Client: The target is bacterial large ribosomal subunit protein uL18: MISTKRAEIRSLRRRLRVKKRLKGTAERPRLVVFRSNKQIYAQLVNDQAGKVLTGCSSLTEELKPQIKNGMKKVEVSKLVGQVLADKAKAKGINQVVFDRSLYLYHGRVKALAEGAREGGLKF

The starting nanobody, numbered sequentially rather than by an antibody scheme, is: EVQLVESGGGLVQAGESLRLSCAASGSISSALAVGWYRQPPGKQREGVAAIILGDDLEYAESVKGRFAISKANAKNTVYLQMNSLRPEDTAVYYCKVLLGGQYYWGQGTQVTVSS

In silico complex, binder last:
Amino acid sequence: MISTKRAEIRSLRRRLRVKKRLKGTAERPRLVVFRSNKQIYAQLVNDQAGKVLTGCSSLTEELKPQIKNGMKKVEVSKLVGQVLADKAKAKGINQVVFDRSLYLYHGRVKALAEGAREGGLKF
Amino acid sequence: EVQLVESGGGLVQAGESLRLSCAASGSISSALAVGWYRQPPGKQREGVAAIILGDDLEYAESVKGRFAISKANAKNTVYLQMNSLRPEDTAVYYCKVLLGGQYYWGQGTQVTVSS
Repeated sequence: MISTKRAEIRSLRRRLRVKKRLKGTAERPRLVVFRSNKQIYAQLVNDQAGKVLTGCSSLTEELKPQIKNGMKKVEVSKLVGQVLADKAKAKGINQVVFDRSLYLYHGRVKALAEGAREGGLKF
Repeated sequence: EVQLVESGGGLVQAGESLRLSCAASGSISSALAVGWYRQPPGKQREGVAAIILGDDLEYAESVKGRFAISKANAKNTVYLQMNSLRPEDTAVYYCKVLLGGQYYWGQGTQVTVSS
């Protein structure tokens, strides 16, 4: 009983530390990725203010002329990351905390993150 | 491949204005982003202004109301109008373009604002 209670307390403390680390601020917002089979979307979130600071998606009308026929989903995801980074850098945002809680870090999610890093975001 | 060349930098007194130009060697009309960055002495490069997705103008808080970015597609040129310059604006200014999934950078132009 005492051992089980200590394990529960350590688990709770671990979850609270992760939740605190993922909390977005104006200076270091949370980068959140959403994806479906066909589309990908990313936002920078200031959790302290309850605000979405900026975002970009593969559905953005302006990206359609830039995307070549037959472009792979991972290549599109990289473009989304690059545009997001340019928006962020222009606003003075240089670093983010990447929220990996929804998806494994590979494929399109990884490509988006790589595009964001290439555009100058630190995480 | 696109080459970018900045010009218009120089030495000015606080309160004066400068206009920077970034000439591209080819068309930038389809660029997803064009922008200006600066590297102050001893500091990391930071964003100043950008045109995102053709019509979304973004500015760093420290330059809002003083700086204006524009693009002339017919001339393949990006501009940065810098008004009410302060000593803190002293930096090497760089042009950056996101085109075809690739970033292109100019070599930079020095802006020095004396007090």

Consultant: All structures and binding effects discussed here are model predictions, so none should be taken as an experimental finding.

Client: The first design is G101V in the binder's CDR3, where the glycine backbone hydrogen-bonds to target Q82. Does it compromise binding relative to the parent?

Consultant: Yes, predicted binding is weaker, and the parent stays. The variant has no reliable pose. A branched side chain may fit poorly where the backbone approaches Q82.

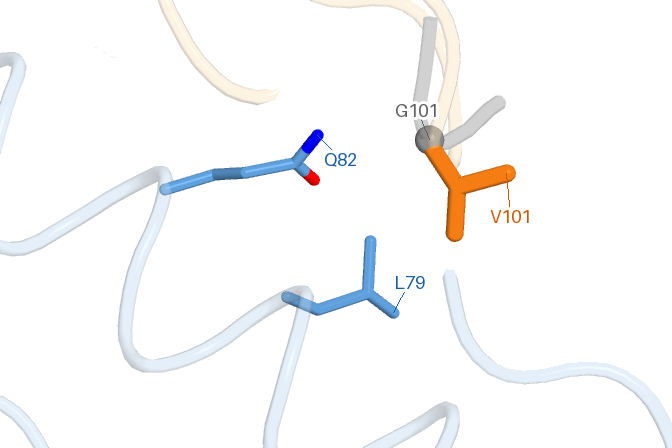
G101V laid onto the parent's pose near target L79 and Q82, with the old side chain gray, the new one orange and target residues blue. Here and below, any dashes link polar atoms that lie close in one sampled model; only those that persist from model to model count as bonds in the text.

Client: I only have budget for improvements. Y59 in CDR2 grazes target A90 and K91, and L98 in CDR3 rests against target Q82. Does Y59S with L98H qualify?

Consultant: It qualifies; predicted binding rises sharply, and this becomes the parent. H98 packs against and hydrogen-bonds to both target Q82 and D86, while S59 stays peripheral. Binder L53 gains target L63, though L32 loses target L63 and V83, and K96 loses its salt bridge to D86. Histidine plausibly suits this polar patch better than leucine, but neither mutation is tested alone.

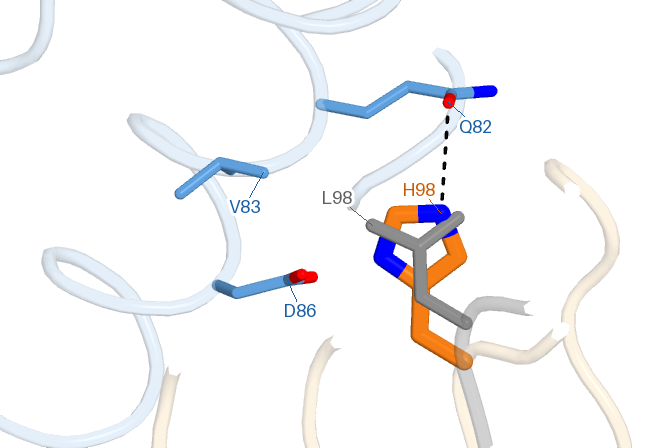
L98H beside target Q82, V83 and D86.

Client: S59 only brushes target A90 and K91. If S59L were made, would you call the result stronger or weaker?

Consultant: Much weaker, by prediction. Leucine hardly reaches A90. Despite some new CDR1 contacts, hydrogen bonds vanish between binder Q44 and target K122, binder A60 and target A90, and binder K96 and target G119. A peripheral residue may therefore influence how the whole binder sits.

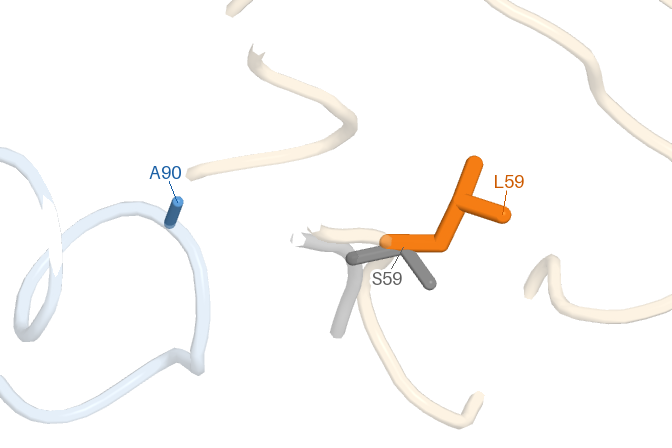
S59L next to target A90.

Client: In CDR2, I52 lies against target D86 and K87, and L53 against target E62, L63 and V83. Claim: I52L with L53H binds better than the parent. Agree or disagree?

Consultant: Disagree; it is predicted to bind worse. L52 keeps the same partners, but H53 retains only E62. Losing nonpolar contact with L63 and V83 is a likely cost, although I52L could also contribute.

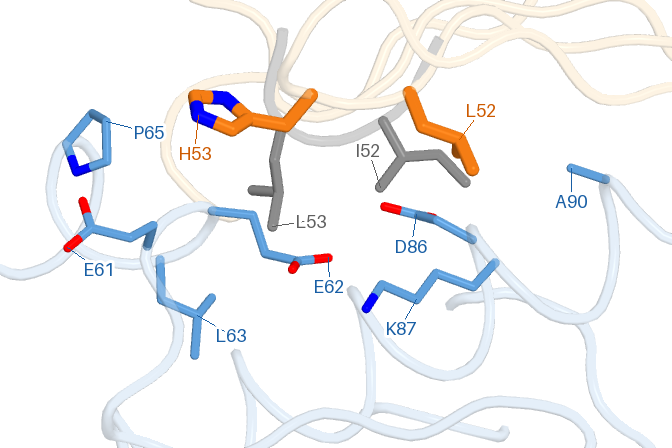
I52L and L53H among target E62, L63, D86 and K87.

Client: Y103 in CDR3 packs against target Q82, D86, E118 and G119, and hydrogen-bonds to D86 and the Q82 backbone. Does Y103I improve recognition of the target?

Consultant: No, predicted recognition worsens greatly, and no dependable pose emerges. Isoleucine has neither the broad ring nor the hydroxyl, so it probably cannot replace that combination of packing and hydrogen bonding.

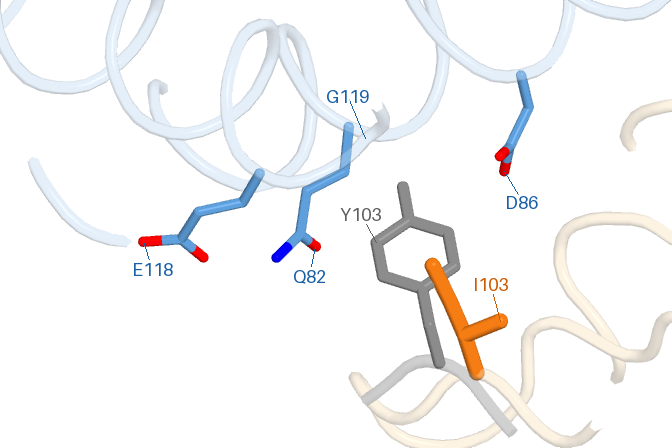
Y103I with target Q82, D86, E118 and G119.

Client: E58 in CDR2 lies against target A90 and K91 and forms a salt bridge with K91. Does E58W compromise binding when paired with Y103A, which removes the ring beside target Q82 and D86?

Consultant: Yes, severely in the prediction, and the binder cannot be placed with confidence. The pair removes both a complementary charge and the tyrosine's hydrogen-bonding group, so I cannot divide the blame.

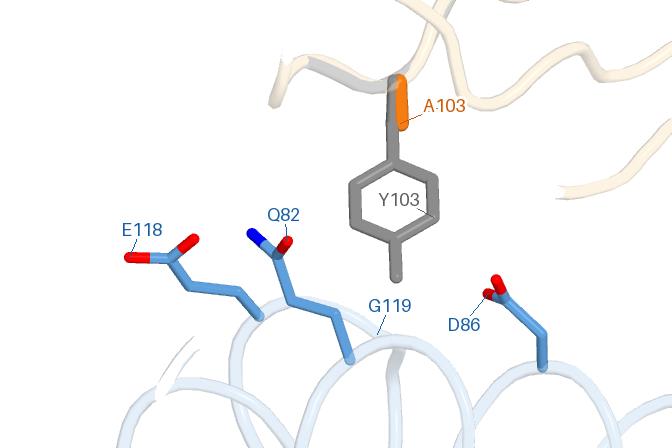
Y103A laid onto the parent's pose by target Q82, D86, E118 and G119.

Client: L32 in CDR1 touches target Q66, and D55 in CDR2 sits near the like charge of target E62. Does L32M with D55S earn a place in my budget?

Consultant: It doesn't; predicted binding is about flat, so the parent stays. M32 keeps Q66 and adds target L79, while neutral S55 just grazes E62. Extra contact and less repulsion sound helpful, and the contacts don't explain why there is no gain.

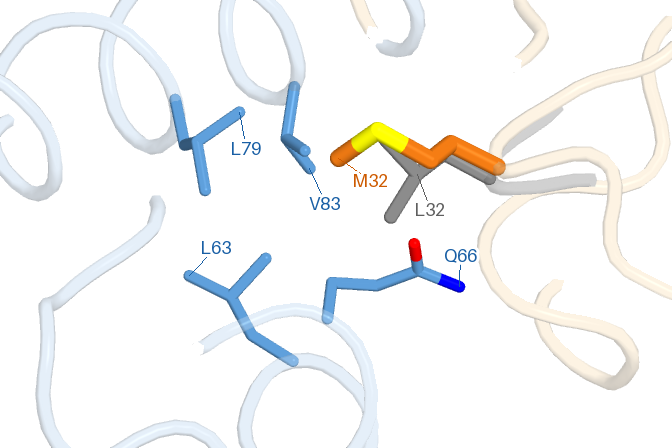
L32M near target L63, Q66, L79 and V83.

Client: Y103F keeps the ring but drops the hydroxyl from a residue that hydrogen-bonds to target Q82 and D86. Would that binder be stronger or weaker?

Consultant: Far weaker, as modelled. F103 still packs against target Q82, E118 and G119, but loses the hydrogen bonds and the D86 packing. A restored salt bridge from binder K96 to D86 does not compensate. Since only the hydroxyl is removed, this strongly suggests that its bonds matter.

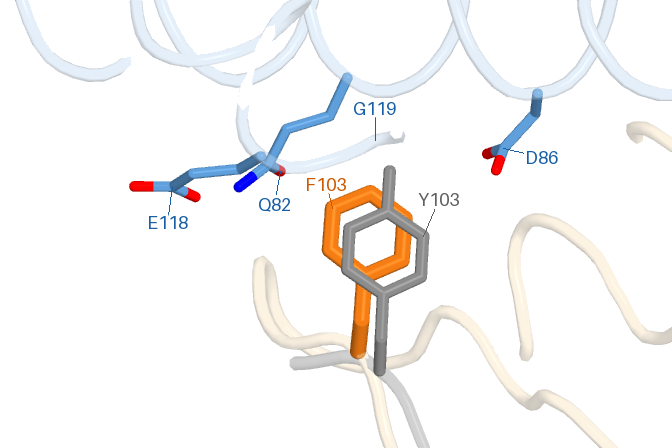
Y103F beside target Q82, D86, E118 and G119.

Client: Claim: Y103L, replacing that same tyrosine against target Q82, D86, E118 and G119, beats the parent. Do you agree?

Consultant: I disagree; it is expected to bind far worse, and it has no trustworthy pose. Leucine fares like isoleucine, suggesting that hydrophobic bulk is insufficient here wherever the side chain branches.

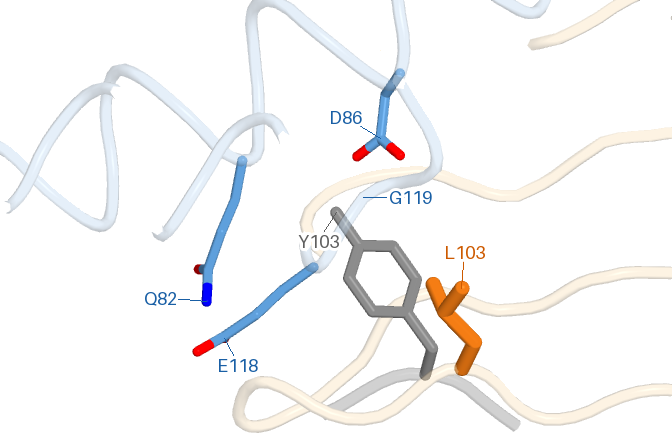
Y103L with target Q82, D86, E118 and G119.

Client: Suppose L32F adds a ring at the contact with target Q66, while Y103L removes the one by target Q82 and D86. Does recognition improve?

Consultant: No, computed recognition is much worse, with no settled placement. Y103L alone already does great damage, so this says little about F32 except that it offers no rescue.

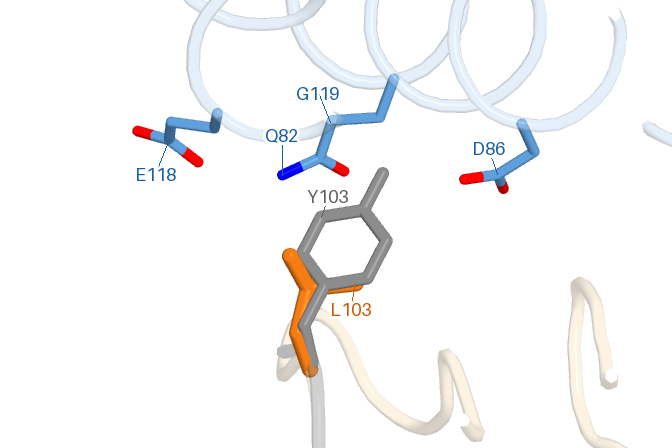
Y103L laid onto the parent's pose near target Q82, D86, E118 and G119.

Client: Binder L53 contacts target E62, L63 and V83, while S59 skims target A90 and K91. Does L53Y with S59E compromise binding?

Consultant: Yes, predicted binding declines. Y53 meets target E62 and P65 but leaves L63 and V83, and E59 remains marginal. As with histidine, a ring at 53 gives up the nonpolar patch. That suggests leucine fits better, though both designs carry another mutation.

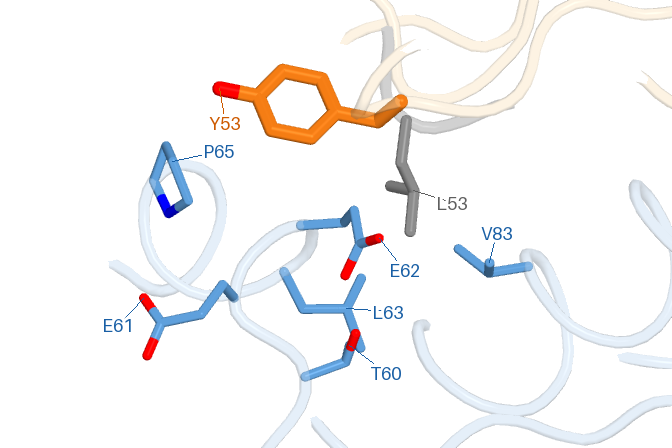
L53Y among target E62, L63, P65 and V83.

Client: L32K puts a charge where the binder's leucine leans on target Q66. Does it qualify for my budget?

Consultant: It doesn't; predicted binding drops steeply. K32 touches target Q66 and L79, and the hydrogen bond from binder Q44 to target K122 disappears. Methionine reaches the same partners in a design that holds level, so the cost may lie in bringing charge beside nonpolar L79.

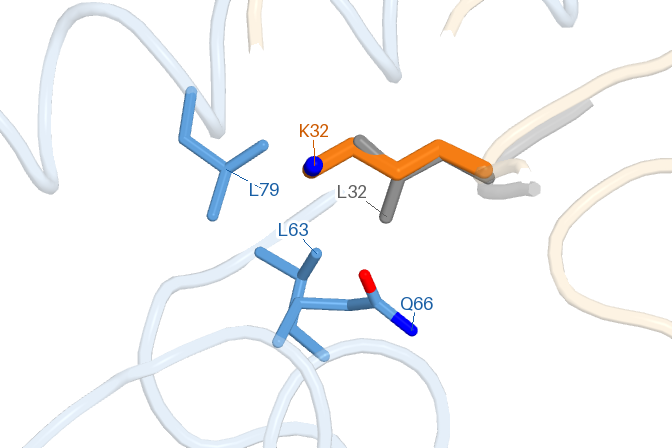
L32K near target L63, Q66 and L79.

Client: D56 in CDR2 forms a salt bridge with target K87, and H98 hydrogen-bonds to target Q82 and D86. Would D56Y with H98Y be stronger or weaker?

Consultant: Much weaker in the prediction, with no convincing pose. Tyrosine cannot supply the charge at 56 and may be too long to reproduce histidine's bonds at 98. Either change could be responsible.

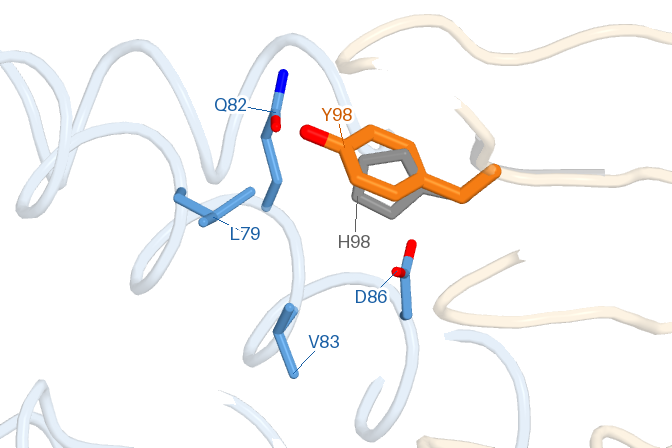
H98Y laid onto the parent's pose by target L79, Q82, V83 and D86.

Client: Back to binder G101 and its backbone hydrogen bond to target Q82. Claim: G101S binds better than the parent. Agree or disagree?

Consultant: Agree, it is predicted to bind better and becomes the parent. S101 keeps that bond, and the backbone of binder S30 gains one to target Q66. Serine may be small enough to fit where valine is not, perhaps steadying the loop, but its own contacts don't explain the gain.

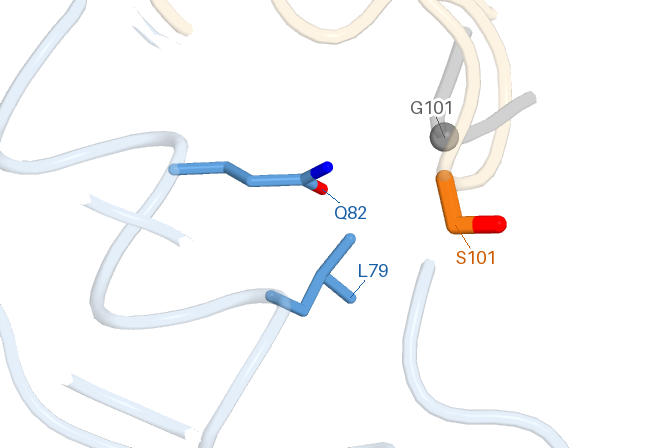
G101S beside target L79 and Q82.

Client: In this parent, L32 touches target Q66 and V83, and A50 in CDR2 scarcely reaches target A90. Does L32F with A50V confer better recognition?

Consultant: No, modelled recognition worsens considerably. F32 adds target L63 and L79, and V50 packs against A90. However, the hydrogen bonds from binder S30 to target Q66 and binder K96 to target G119 are lost, as is binder I52's contact with target D86. The added bulk may push other parts of the binder out of position.

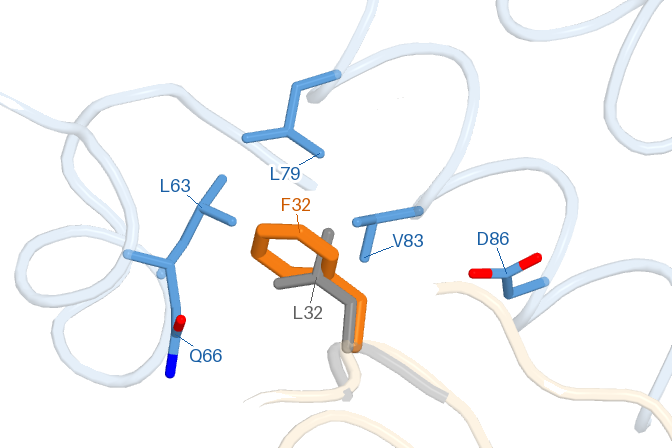
L32F among target L63, Q66, L79 and V83.

Client: K96 in CDR3 hydrogen-bonds to the backbone of target G119, and Y103 bonds to target Q82 and D86. Does K96A with Y103W compromise binding?

Consultant: Yes, the predicted loss is large, and the pose is uncertain. Alanine cannot make lysine's side-chain bond, and tryptophan is bulkier than tyrosine and lacks its hydroxyl. Both plausibly hurt, but their effects are not separated.

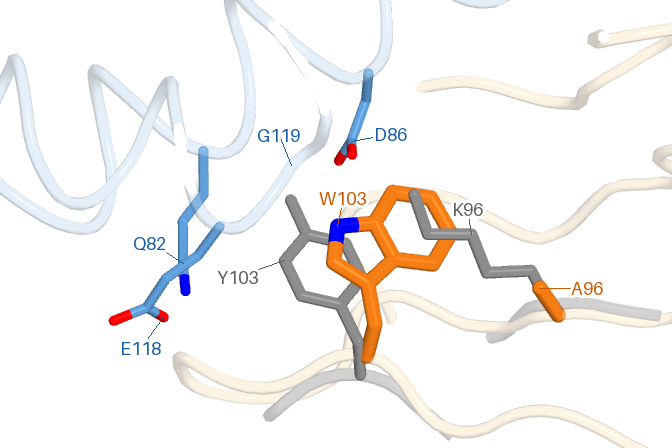
Y103W and K96A laid onto the parent's pose near target Q82, D86, E118 and G119.

Client: Binder D56 now only brushes target K87, while K96 holds the backbone of target G119. Is D56E with K96R worth my budget?

Consultant: It is; predicted binding goes up, and both mutations are carried forward. E56 forms a salt bridge with K87, and R96 forms one with target D86 while keeping the G119 bond. Each preserves its charge and extends its reach, which probably eases pairing, though the credit belongs to the two together.

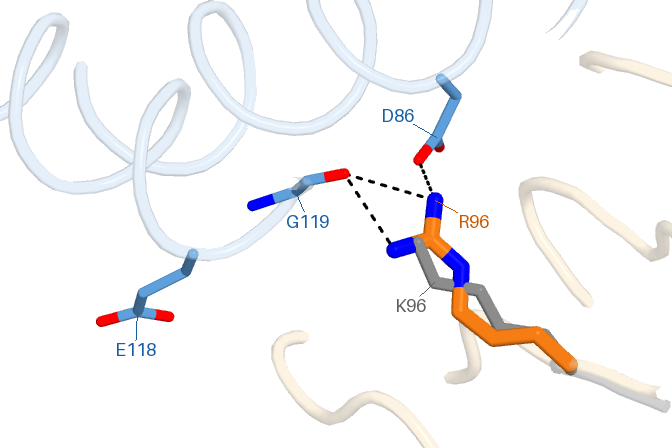
K96R with target D86, E118 and G119.

Client: Binder E58 rests against target A90 and K91, pairing with the lysine's charge. Would E58R make a stronger or weaker binder?

Consultant: Far weaker, by prediction, and no reliable pose results. The reversal probably turns attraction to K91 into repulsion. The poor design containing E58W is also consistent with a need for an acid here.

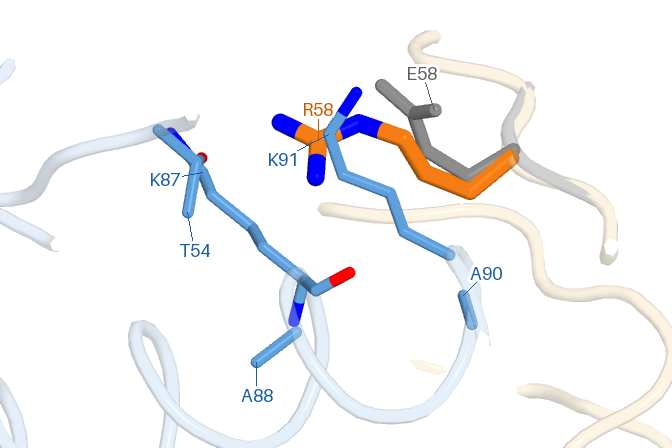
E58R laid onto the parent's pose near target K87, A90 and K91.

Client: Which design is best overall?

Consultant: The one carrying D56E, Y59S, K96R, L98H and G101S. It is predicted to bind far better than the start, with a confidently modelled interface. Its sequence is: EVQLVESGGGLVQAGESLRLSCAASGSISSALAVGWYRQPPGKQREGVAAIILGDELESAESVKGRFAISKANAKNTVYLQMNSLRPEDTAVYYCRVHLGSQYYWGQGTQVTVSS

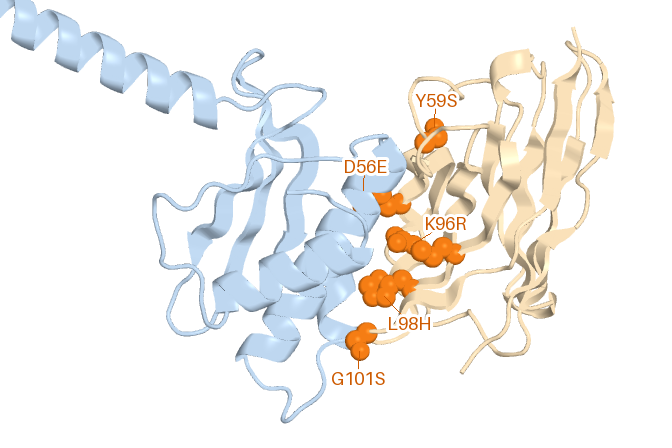
The whole final complex, with the target pale blue, the binder pale orange and side chains that differ from the start as orange spheres.

Client: So what does this target want from a binder?

Consultant: The predictions favor a polar CDR3 network around target Q82, D86 and G119. Tyrosine at binder 103 has the clearest support, since even phenylalanine falls far short. Alongside it, they favor hydrogen-bonding histidine at 98, arginine at 96 and a small serine at 101.

In CDR2, they favor glutamates at 56 and 58 facing target K87 and K91, leucine at 53 against target L63 and V83, and serine over leucine at 59. The choices at 53, 56, 96 and 98 rest on paired mutations, so they are less certain individually.

They argue against replacing binder Y103, placing positive charge at 32 or 58, using valine at 101, or enlarging 32 and 50 together. Extra packing is not expected to pay when it costs the hydrogen bonds already in place.